The target was a bacterial ABC transporter substrate-binding protein, possibly a single domain of it. The site comprised a largely helical surface of mixed hydrophobic and charged side chains, together with neighbouring loops.

Target sequence: MRTFVDQLDRELTIENPPKRIVSLVPSQTELLVDLQLENAICGVTKFCVHPPDLKKQKQVVGGTKQVNADKIAELGPDIILCNKEENTPEIVYELEKIAPVHVSDIKTIDDSLELIREYGEIFETREKASEIVRDIDDQRKDFLKFMEGKPE

Starting minibinder, 78 residues: DSESEVEKEILELIEKLKKMAEVVEKTLDEELFKEYEKEFYKLVSLIKKNPQVFQTKSRNFFRAYRGFKKVYELIEKQ

Backbone model:
Amino acid sequence: MRTFVDQLDRELTIENPPKRIVSLVPSQTELLVDLQLENAICGVTKFCVHPPDLKKQKQVVGGTKQVNADKIAELGPDIILCNKEENTPEIVYELEKIAPVHVSDIKTIDDSLELIREYGEIFETREKASEIVRDIDDQRKDFLKFMEGKPE
Amino acid sequence: DSESEVEKEILELIEKLKKMAEVVEKTLDEELFKEYEKEFYKLVSLIKKNPQVFQTKSRNFFRAYRGFKKVYELIEKQ
Repeated sequence: MRTFVDQLDRELTIENPPKRIVSLVPSQTELLVDLQLENAICGVTKFCVHPPDLKKQKQVVGGTKQVNADKIAELGPDIILCNKEENTPEIVYELEKIAPVHVSDIKTIDDSLELIREYGEIFETREKASEIVRDIDDQRKDFLKFMEGKPE
Repeated sequence: DSESEVEKEILELIEKLKKMAEVVEKTLDEELFKEYEKEFYKLVSLIKKNPQVFQTKSRNFFRAYRGFKKVYELIEKQ
């Protein structure tokens, strides 16, 4: 049994690496694919456009501000992935009745890197997650040095 | 839907920057470079406002950055 704290300081308990993921945020769905977790995704939103065929292969369970909780429950997820800007507290409350819910809150690039690391821990894809984060950090360091003294 | 629209806008701007880079690199025209530079800083501003893009599109951004840096240094040499 493992306990995680999401980006809203909410606790969630996960017994095993999740194998049935409902992802309600398009950018996070793409991240799951980059982490080689596509086969674990069972539900997405209609705004999932990348990779192009994913929406055709997975159950569509709603849009940005509305979700079909009954459809989500029928899928039997062991985790549901949300975002503060995309998913209302009311939606999160209802979804918590179905499975553990992780809510992201991305305001900076560091928050995005933190999310990648957290998914690496939750889904036990640490090596790939670290690879992605390191690549971003290395290039960001060069970029910031280049931008010194330039307009923001 | 709004997240997808911003991501689409960013990717379209990156593609535009790629084409501008090719033109400026060949001509070294300083007026065309000023427009290219303006568009590049527009991309930087969009990325700062939408950091979730770095979850999956950082490589696209950094490719655009490297293209800009290359052209910037060519213009500085002349």

All structures and effects on binding described here were computed, and none was tested experimentally. Each mutant was compared with the parent sequence, meaning the best design up to that point. Mutations always refer to the binder.

## Mutant 1

Phenylalanine 61 was changed to valine and phenylalanine 62 to glutamine. Both sat in helix 4, the first against target Phe143 and the second against Gln139 and Arg140. The pair was predicted to be deleterious. No reliable binding pose emerged, perhaps because too much aromatic surface had been removed.

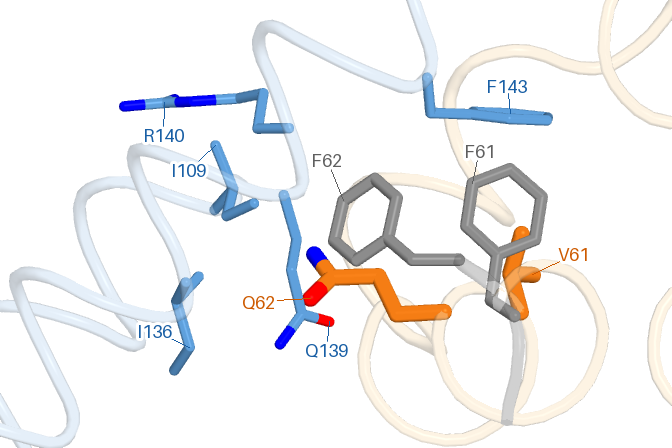
Phenylalanine 61 to valine and phenylalanine 62 to glutamine near target Gln139, Arg140 and Phe143, with old side chains gray, new ones orange and target residues blue. Here and below, any dashes link polar atoms that lie close in one sampled model; the text counts only contacts that most of the models share.

## Mutant 2

This mutant combined glutamate 3 to alanine with tyrosine 65 to leucine. Glu3, in helix 1, hydrogen-bonded to target Ser27 but lay near the like-charged Glu86. Tyr65, in helix 4, hydrogen-bonded to the side chain and backbone of target Asp142 and rested against Phe143 and Phe146. The mutant scored far below the parent sequence and could not be placed with confidence. Both replacements lacked side-chain hydrogen-bonding groups, but their effects were not separable.

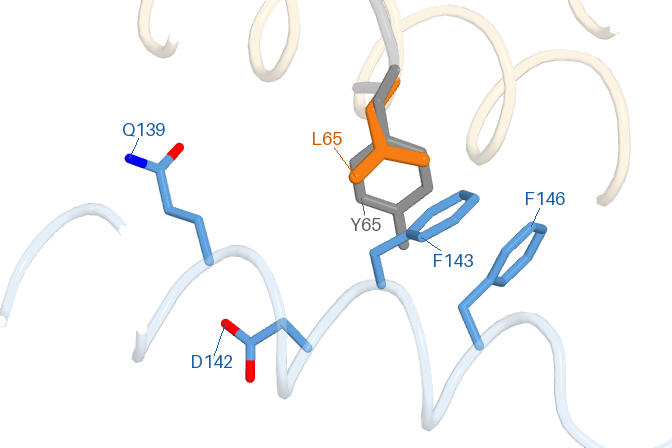
Tyrosine 65 to leucine beside target Asp142, Phe143 and Phe146.

## Mutant 3

Glutamine 52, in helix 3, became aspartate, and phenylalanine 61 became leucine. The glutamine only grazed target Ser27, Ile106 and Ser112, while the phenylalanine met Phe143. The calculation disfavored the combination and left the pose uncertain. Leucine may have substituted poorly for the ring, or aspartate may have been unwelcome near the target's acidic residues.

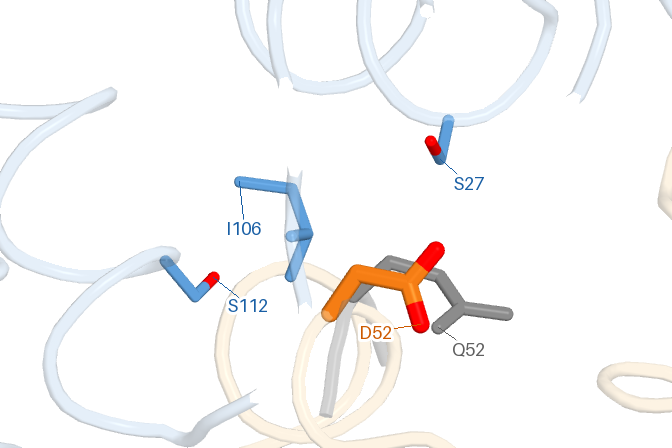
Glutamine 52 to aspartate, overlaid on the parent pose, with target Ser27, Ile106 and Ser112.

## Mutant 4

Tyrosine 65 to arginine was tested alone, replacing the ring that engaged target Asp142, Phe143 and Phe146. The result was a large predicted loss, with no dependable pose. Although arginine can pair with aspartate, a flexible, charged chain was probably a poor match for the two phenylalanines.

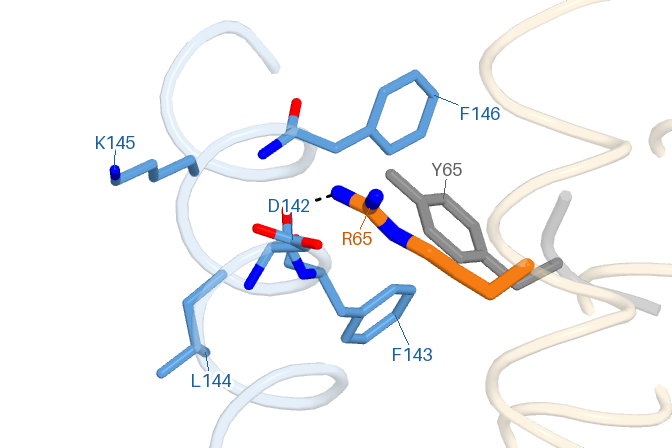
Tyrosine 65 to arginine near target Asp142, Phe143 and Phe146.

## Mutant 5

Aspartate 1 to tyrosine accompanied proline 51 to serine. The terminal aspartate touched target Phe47, and the proline, in helix 3, lay along Ile106, Lys107, Thr108 and Ile109. These mutations were expected to reduce affinity. Tyr1 found no lasting contact. Ser51 kept Thr108 and formed hydrogen bonds to Ile109 and Ser112, which apparently did not offset the packing lost at the two positions.

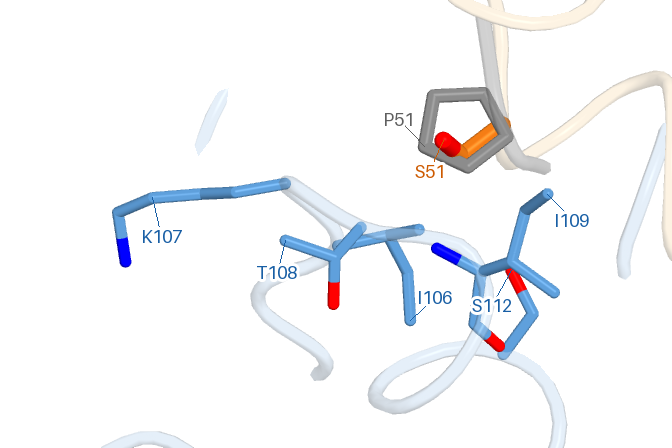
Proline 51 to serine along target Ile106 to Ile109 and Ser112.

## Mutant 6

Serine 45 was mutated to arginine and serine 58 to proline. Ser45, in helix 2, had no stable partner, whereas Ser58, at the start of helix 4, touched target Ile136. The pair was predicted to be beneficial and entered the parent sequence.

Arg45 only brushed target Glu152, and Pro58 remained against Ile136. The pose shifted: binder Gln55 gained contacts with target Lys107 and Thr108, while binder Glu3 left both Ser27 and the like-charged Glu86. Proline suits a helix's first turn and a nonpolar neighbour, although neither mutation was tested alone.

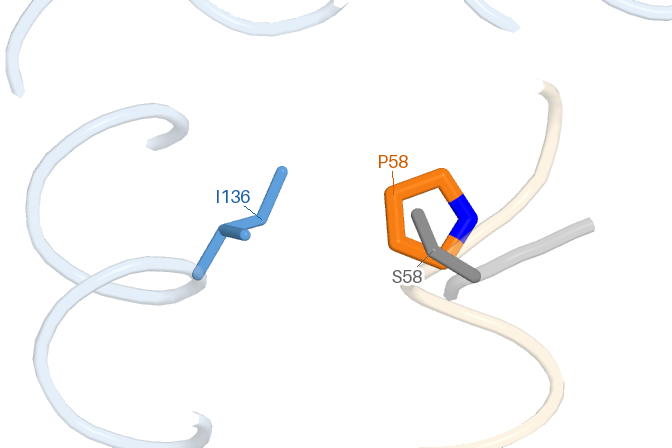
Serine 58 to proline beside target Ile136, with the earlier binder overlaid on the mutant's pose.

## Mutant 7

Glutamine 52, by now without a persistent target contact, was changed to arginine. This mutant scored above the parent sequence and replaced it. Arg52 formed salt bridges with target Glu85 and Glu86 and a hydrogen bond to the Ile106 backbone. Its length and positive charge seemingly let it use an acidic patch that glutamine had left unengaged.

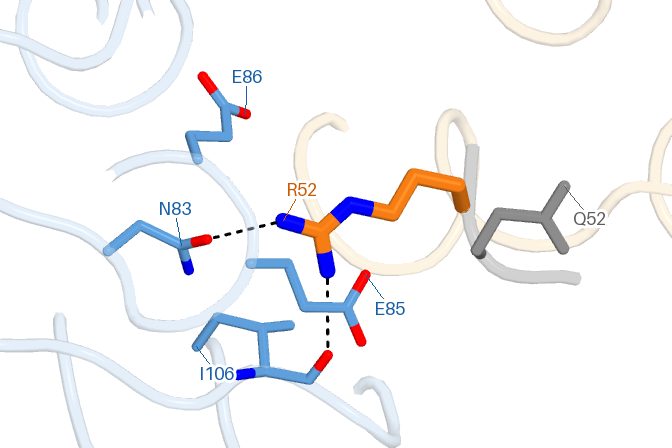
Glutamine 52 to arginine among target Asn83, Glu85, Glu86 and Ile106.

## Mutant 8

Tyrosine 65 to phenylalanine was paired with lysine 69 to methionine. In helix 4, the tyrosine hydrogen-bonded to target Asp142, the lysine formed a salt bridge with it, and both touched Phe146. A predicted loss followed. Phe65 preserved the ring's packing and Met69 still reached Phe146, but the polar bonds to Asp142 disappeared. Nonpolar contact alone therefore seemed insufficient here.

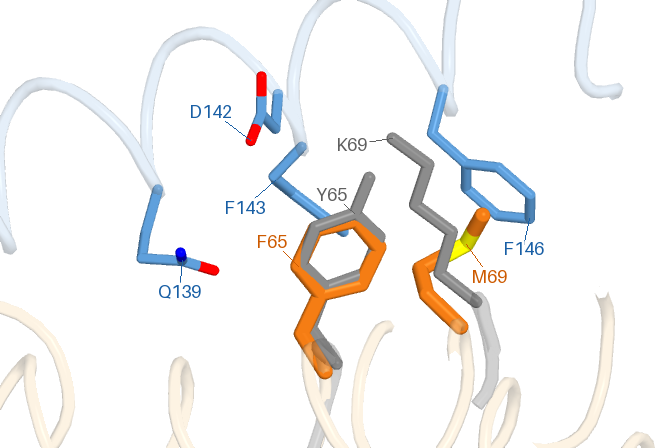
Tyrosine 65 to phenylalanine and lysine 69 to methionine near target Asp142, Phe143 and Phe146.

## Mutant 9

Arginine 45, in marginal contact with target Glu152, was exchanged for lysine. The mutation was predicted to be neutral, and the parent sequence kept arginine. Lysine made the same glancing contact, suggesting that this peripheral position did not distinguish between the two basic residues.

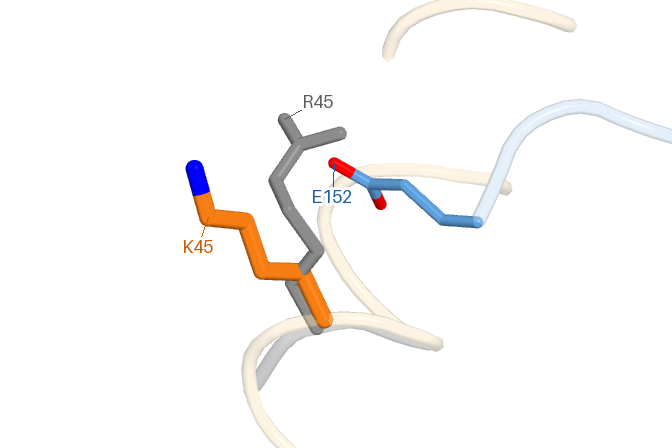
Arginine 45 to lysine near target Glu152.

## Mutant 10

Arginine 52 to isoleucine replaced the side chain that bonded to target Glu85, Glu86 and the Ile106 backbone. The calculation disfavored it. Isoleucine made no sustained contact, supporting the inference that this position benefited from reach and positive charge.

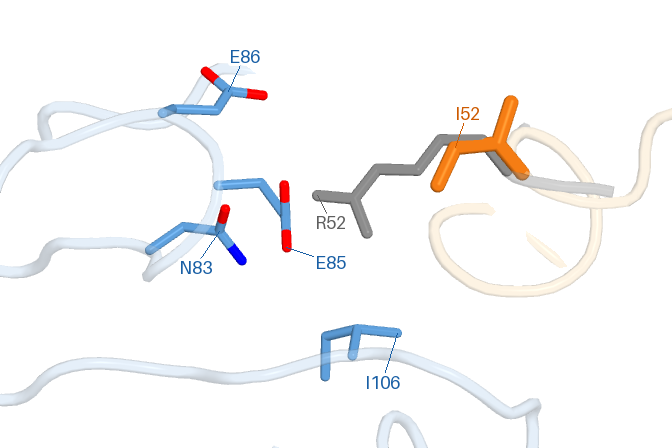
Arginine 52 to isoleucine with target Asn83, Glu85, Glu86 and Ile106.

## Mutant 11

Phenylalanine 62 became glutamate and tyrosine 65 became asparagine. Phe62 lay against target Ile136, Gln139 and Arg140, and Tyr65 against Asp142, Phe143 and Phe146. The pair was predicted to be strongly deleterious, and the binder had no well-defined placement. Smaller, polar side chains presumably could not cover the hydrophobic face of this target helix.

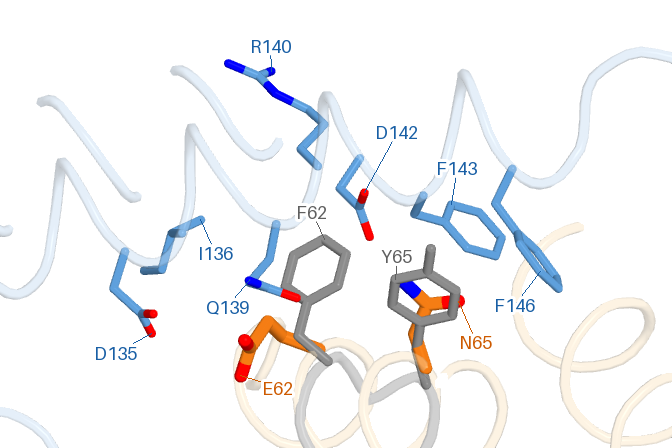
Phenylalanine 62 to glutamate and tyrosine 65 to asparagine, overlaid on the parent pose, along target Ile136, Gln139, Arg140, Asp142, Phe143 and Phe146.

## Mutant 12

The mutations were tyrosine 41 to glutamine and glutamine 55 to glutamate. Tyr41, in helix 2, contacted target Met147. Gln55, in helix 3, lay against Lys107 and Thr108 and hydrogen-bonded to the Lys107 backbone and Ser112. Together they were expected to reduce affinity greatly.

Gln41 scarcely reached target Phe146, and Glu55 moved toward Ile109. Despite some new contacts elsewhere, binder Lys57 lost its salt bridge to target Glu30, and Pro58 left Ile136. Losing the ring, or the amide's hydrogen-bond donor, may have unsettled the wider interface.

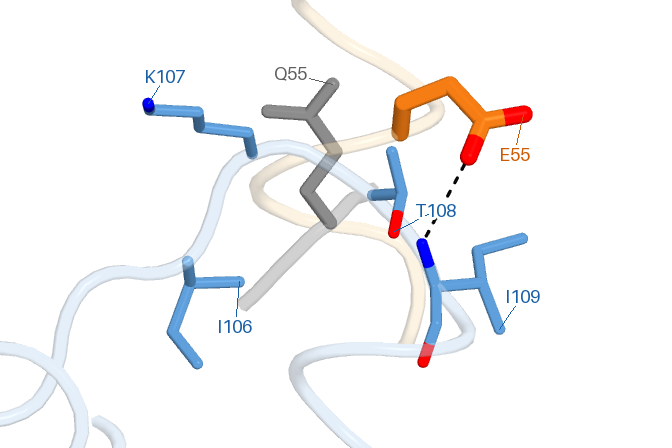
Glutamine 55 to glutamate beside target Ile106, Lys107, Thr108 and Ile109.

## Mutant 13

Serine 4 to lysine, in helix 1, was combined with asparagine 60 to lysine, in helix 4. Neither original residue contacted the target consistently. The calculation favored this mutant, which became the parent sequence. Lys4 stayed clear of the target, while Lys60 formed a salt bridge with target Glu30; binder Lys69 lost some packing against Asp142. The new charge pair was a plausible explanation, though its effect was not isolated.

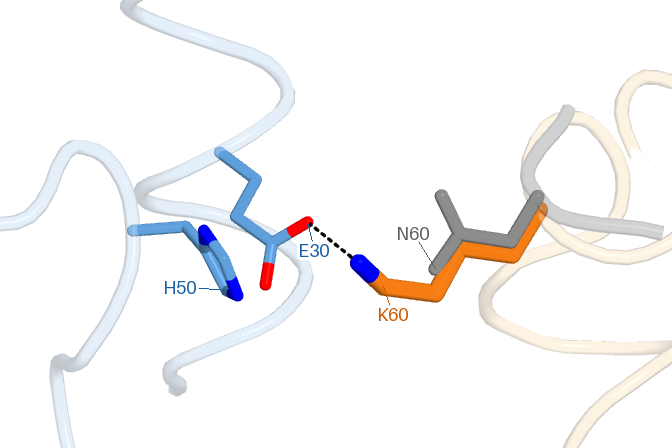
Asparagine 60 to lysine near target Glu30 and His50.

## Mutant 14

In helix 2, phenylalanine 40 was changed to tyrosine and lysine 48 to arginine. Phe40 lightly touched target Phe143 and Met147, as Lys48 did Glu152. The mutant scored about level with the parent sequence and was not retained. Tyr40 settled against Met147 and Arg48 formed a salt bridge and a backbone hydrogen bond with Glu152, but binder Val44 lost Phe143. These changes may have cancelled out.

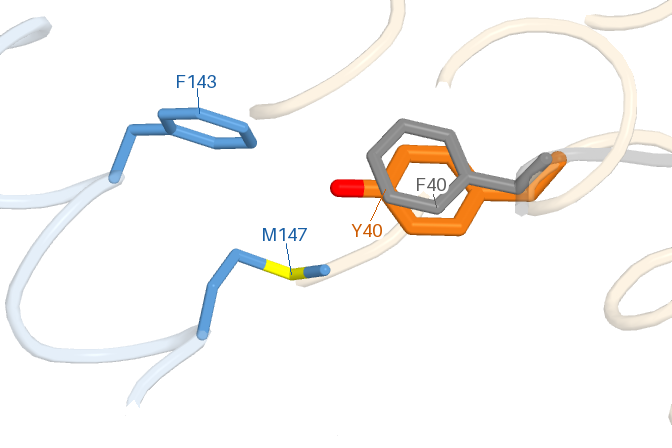
Phenylalanine 40 to tyrosine beside target Phe143 and Met147.

## Mutant 15

Lysine 48 to arginine was next paired with tyrosine 65 to alanine. The lysine skirted target Glu152, while the tyrosine spanned Asp142, Phe143 and Phe146. The predicted loss was large. Arg48 hydrogen-bonded to the Glu152 backbone, but Ala65 retained only Phe143. Binder Val44 lost Phe143, Lys69 lost its salt bridge to Asp142, and Tyr41 moved from Lys150 to Glu152. Since Arg48 had been tolerated in mutant 14, the missing tyrosine was the likelier cause.

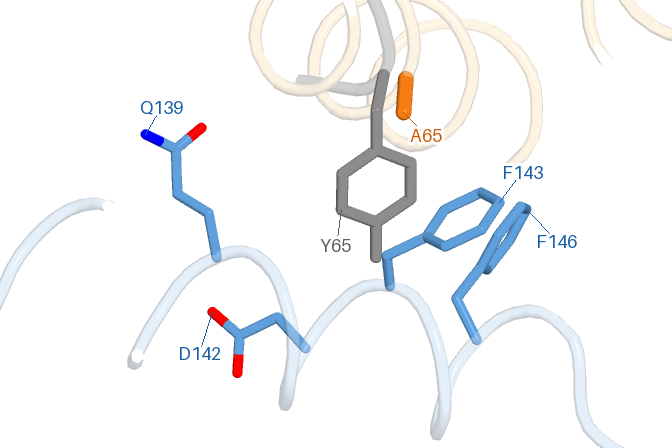
Tyrosine 65 to alanine near target Gln139, Asp142, Phe143 and Phe146.

## Mutant 16

Phenylalanine 54 to leucine was combined with tyrosine 65 to alanine. Phe54, in helix 3, rested on target Ile109, and Tyr65 held its contacts around Asp142. This mutant scored below the parent sequence. Leu54 kept Ile109, whereas Ala65 again touched only Phe143, and binder Tyr41, Val44 and Lys69 all lost contacts. Removal of the tyrosine was again the probable cause, but the contacts did not explain why the loss was smaller than in mutant 15.

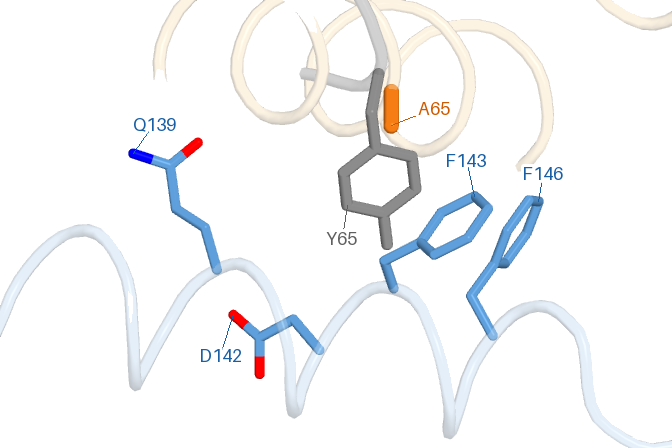
Tyrosine 65 to alanine with target Asp142, Phe143 and Phe146.

## Final design

Mutant 13 was the best design overall, scoring far above the start with a confidently predicted interface. It carried serine 4 to lysine, serine 45 to arginine, glutamine 52 to arginine, serine 58 to proline and asparagine 60 to lysine.

Final sequence: DSEKEVEKEILELIEKLKKMAEVVEKTLDEELFKEYEKEFYKLVRLIKKNPRVFQTKPRKFFRAYRGFKKVYELIEKQ

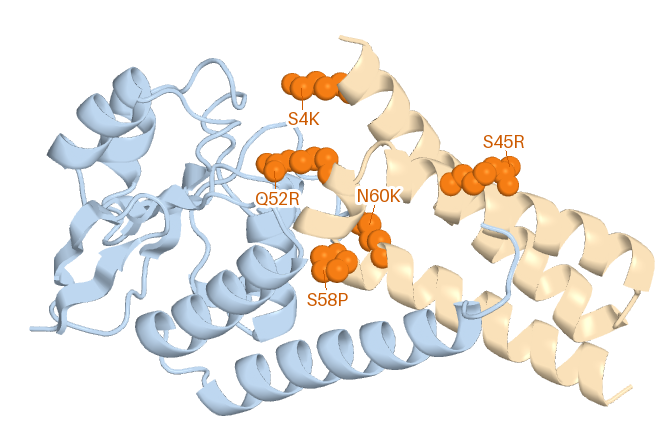
The final complex, with the target pale blue, the binder pale orange and side chains differing from the start as orange spheres.

The predictions favored an aromatic face on binder helix 4, with Phe61, Phe62, Tyr65, Phe68 and Tyr72 covering the target from Ile136 to Lys150. Position 65 had the strongest evidence: every mutant lacking tyrosine was disfavored, suggesting a need for both a ring against target Phe143 and Phe146 and a hydroxyl for Asp142. Binder Tyr41, Val44, Phe54 and Pro58 extended the nonpolar contact, and Gln55 bonded to the target's Lys107 backbone.

Around this core, the calculations favored long, basic side chains facing target carboxylates: Arg52 at Glu85, Lys60 at Glu30 and Lys69 at Asp142, with only the first tested alone. Extra contacts near target Glu152 brought no clear predicted gain. The changes to avoid, judged mostly from paired mutations, were shrinking the aromatics at 41, 61, 62 or 65, placing acids at 52, 55 or 62, and trading the polar bonds at 52, 65 or 69 for purely nonpolar side chains.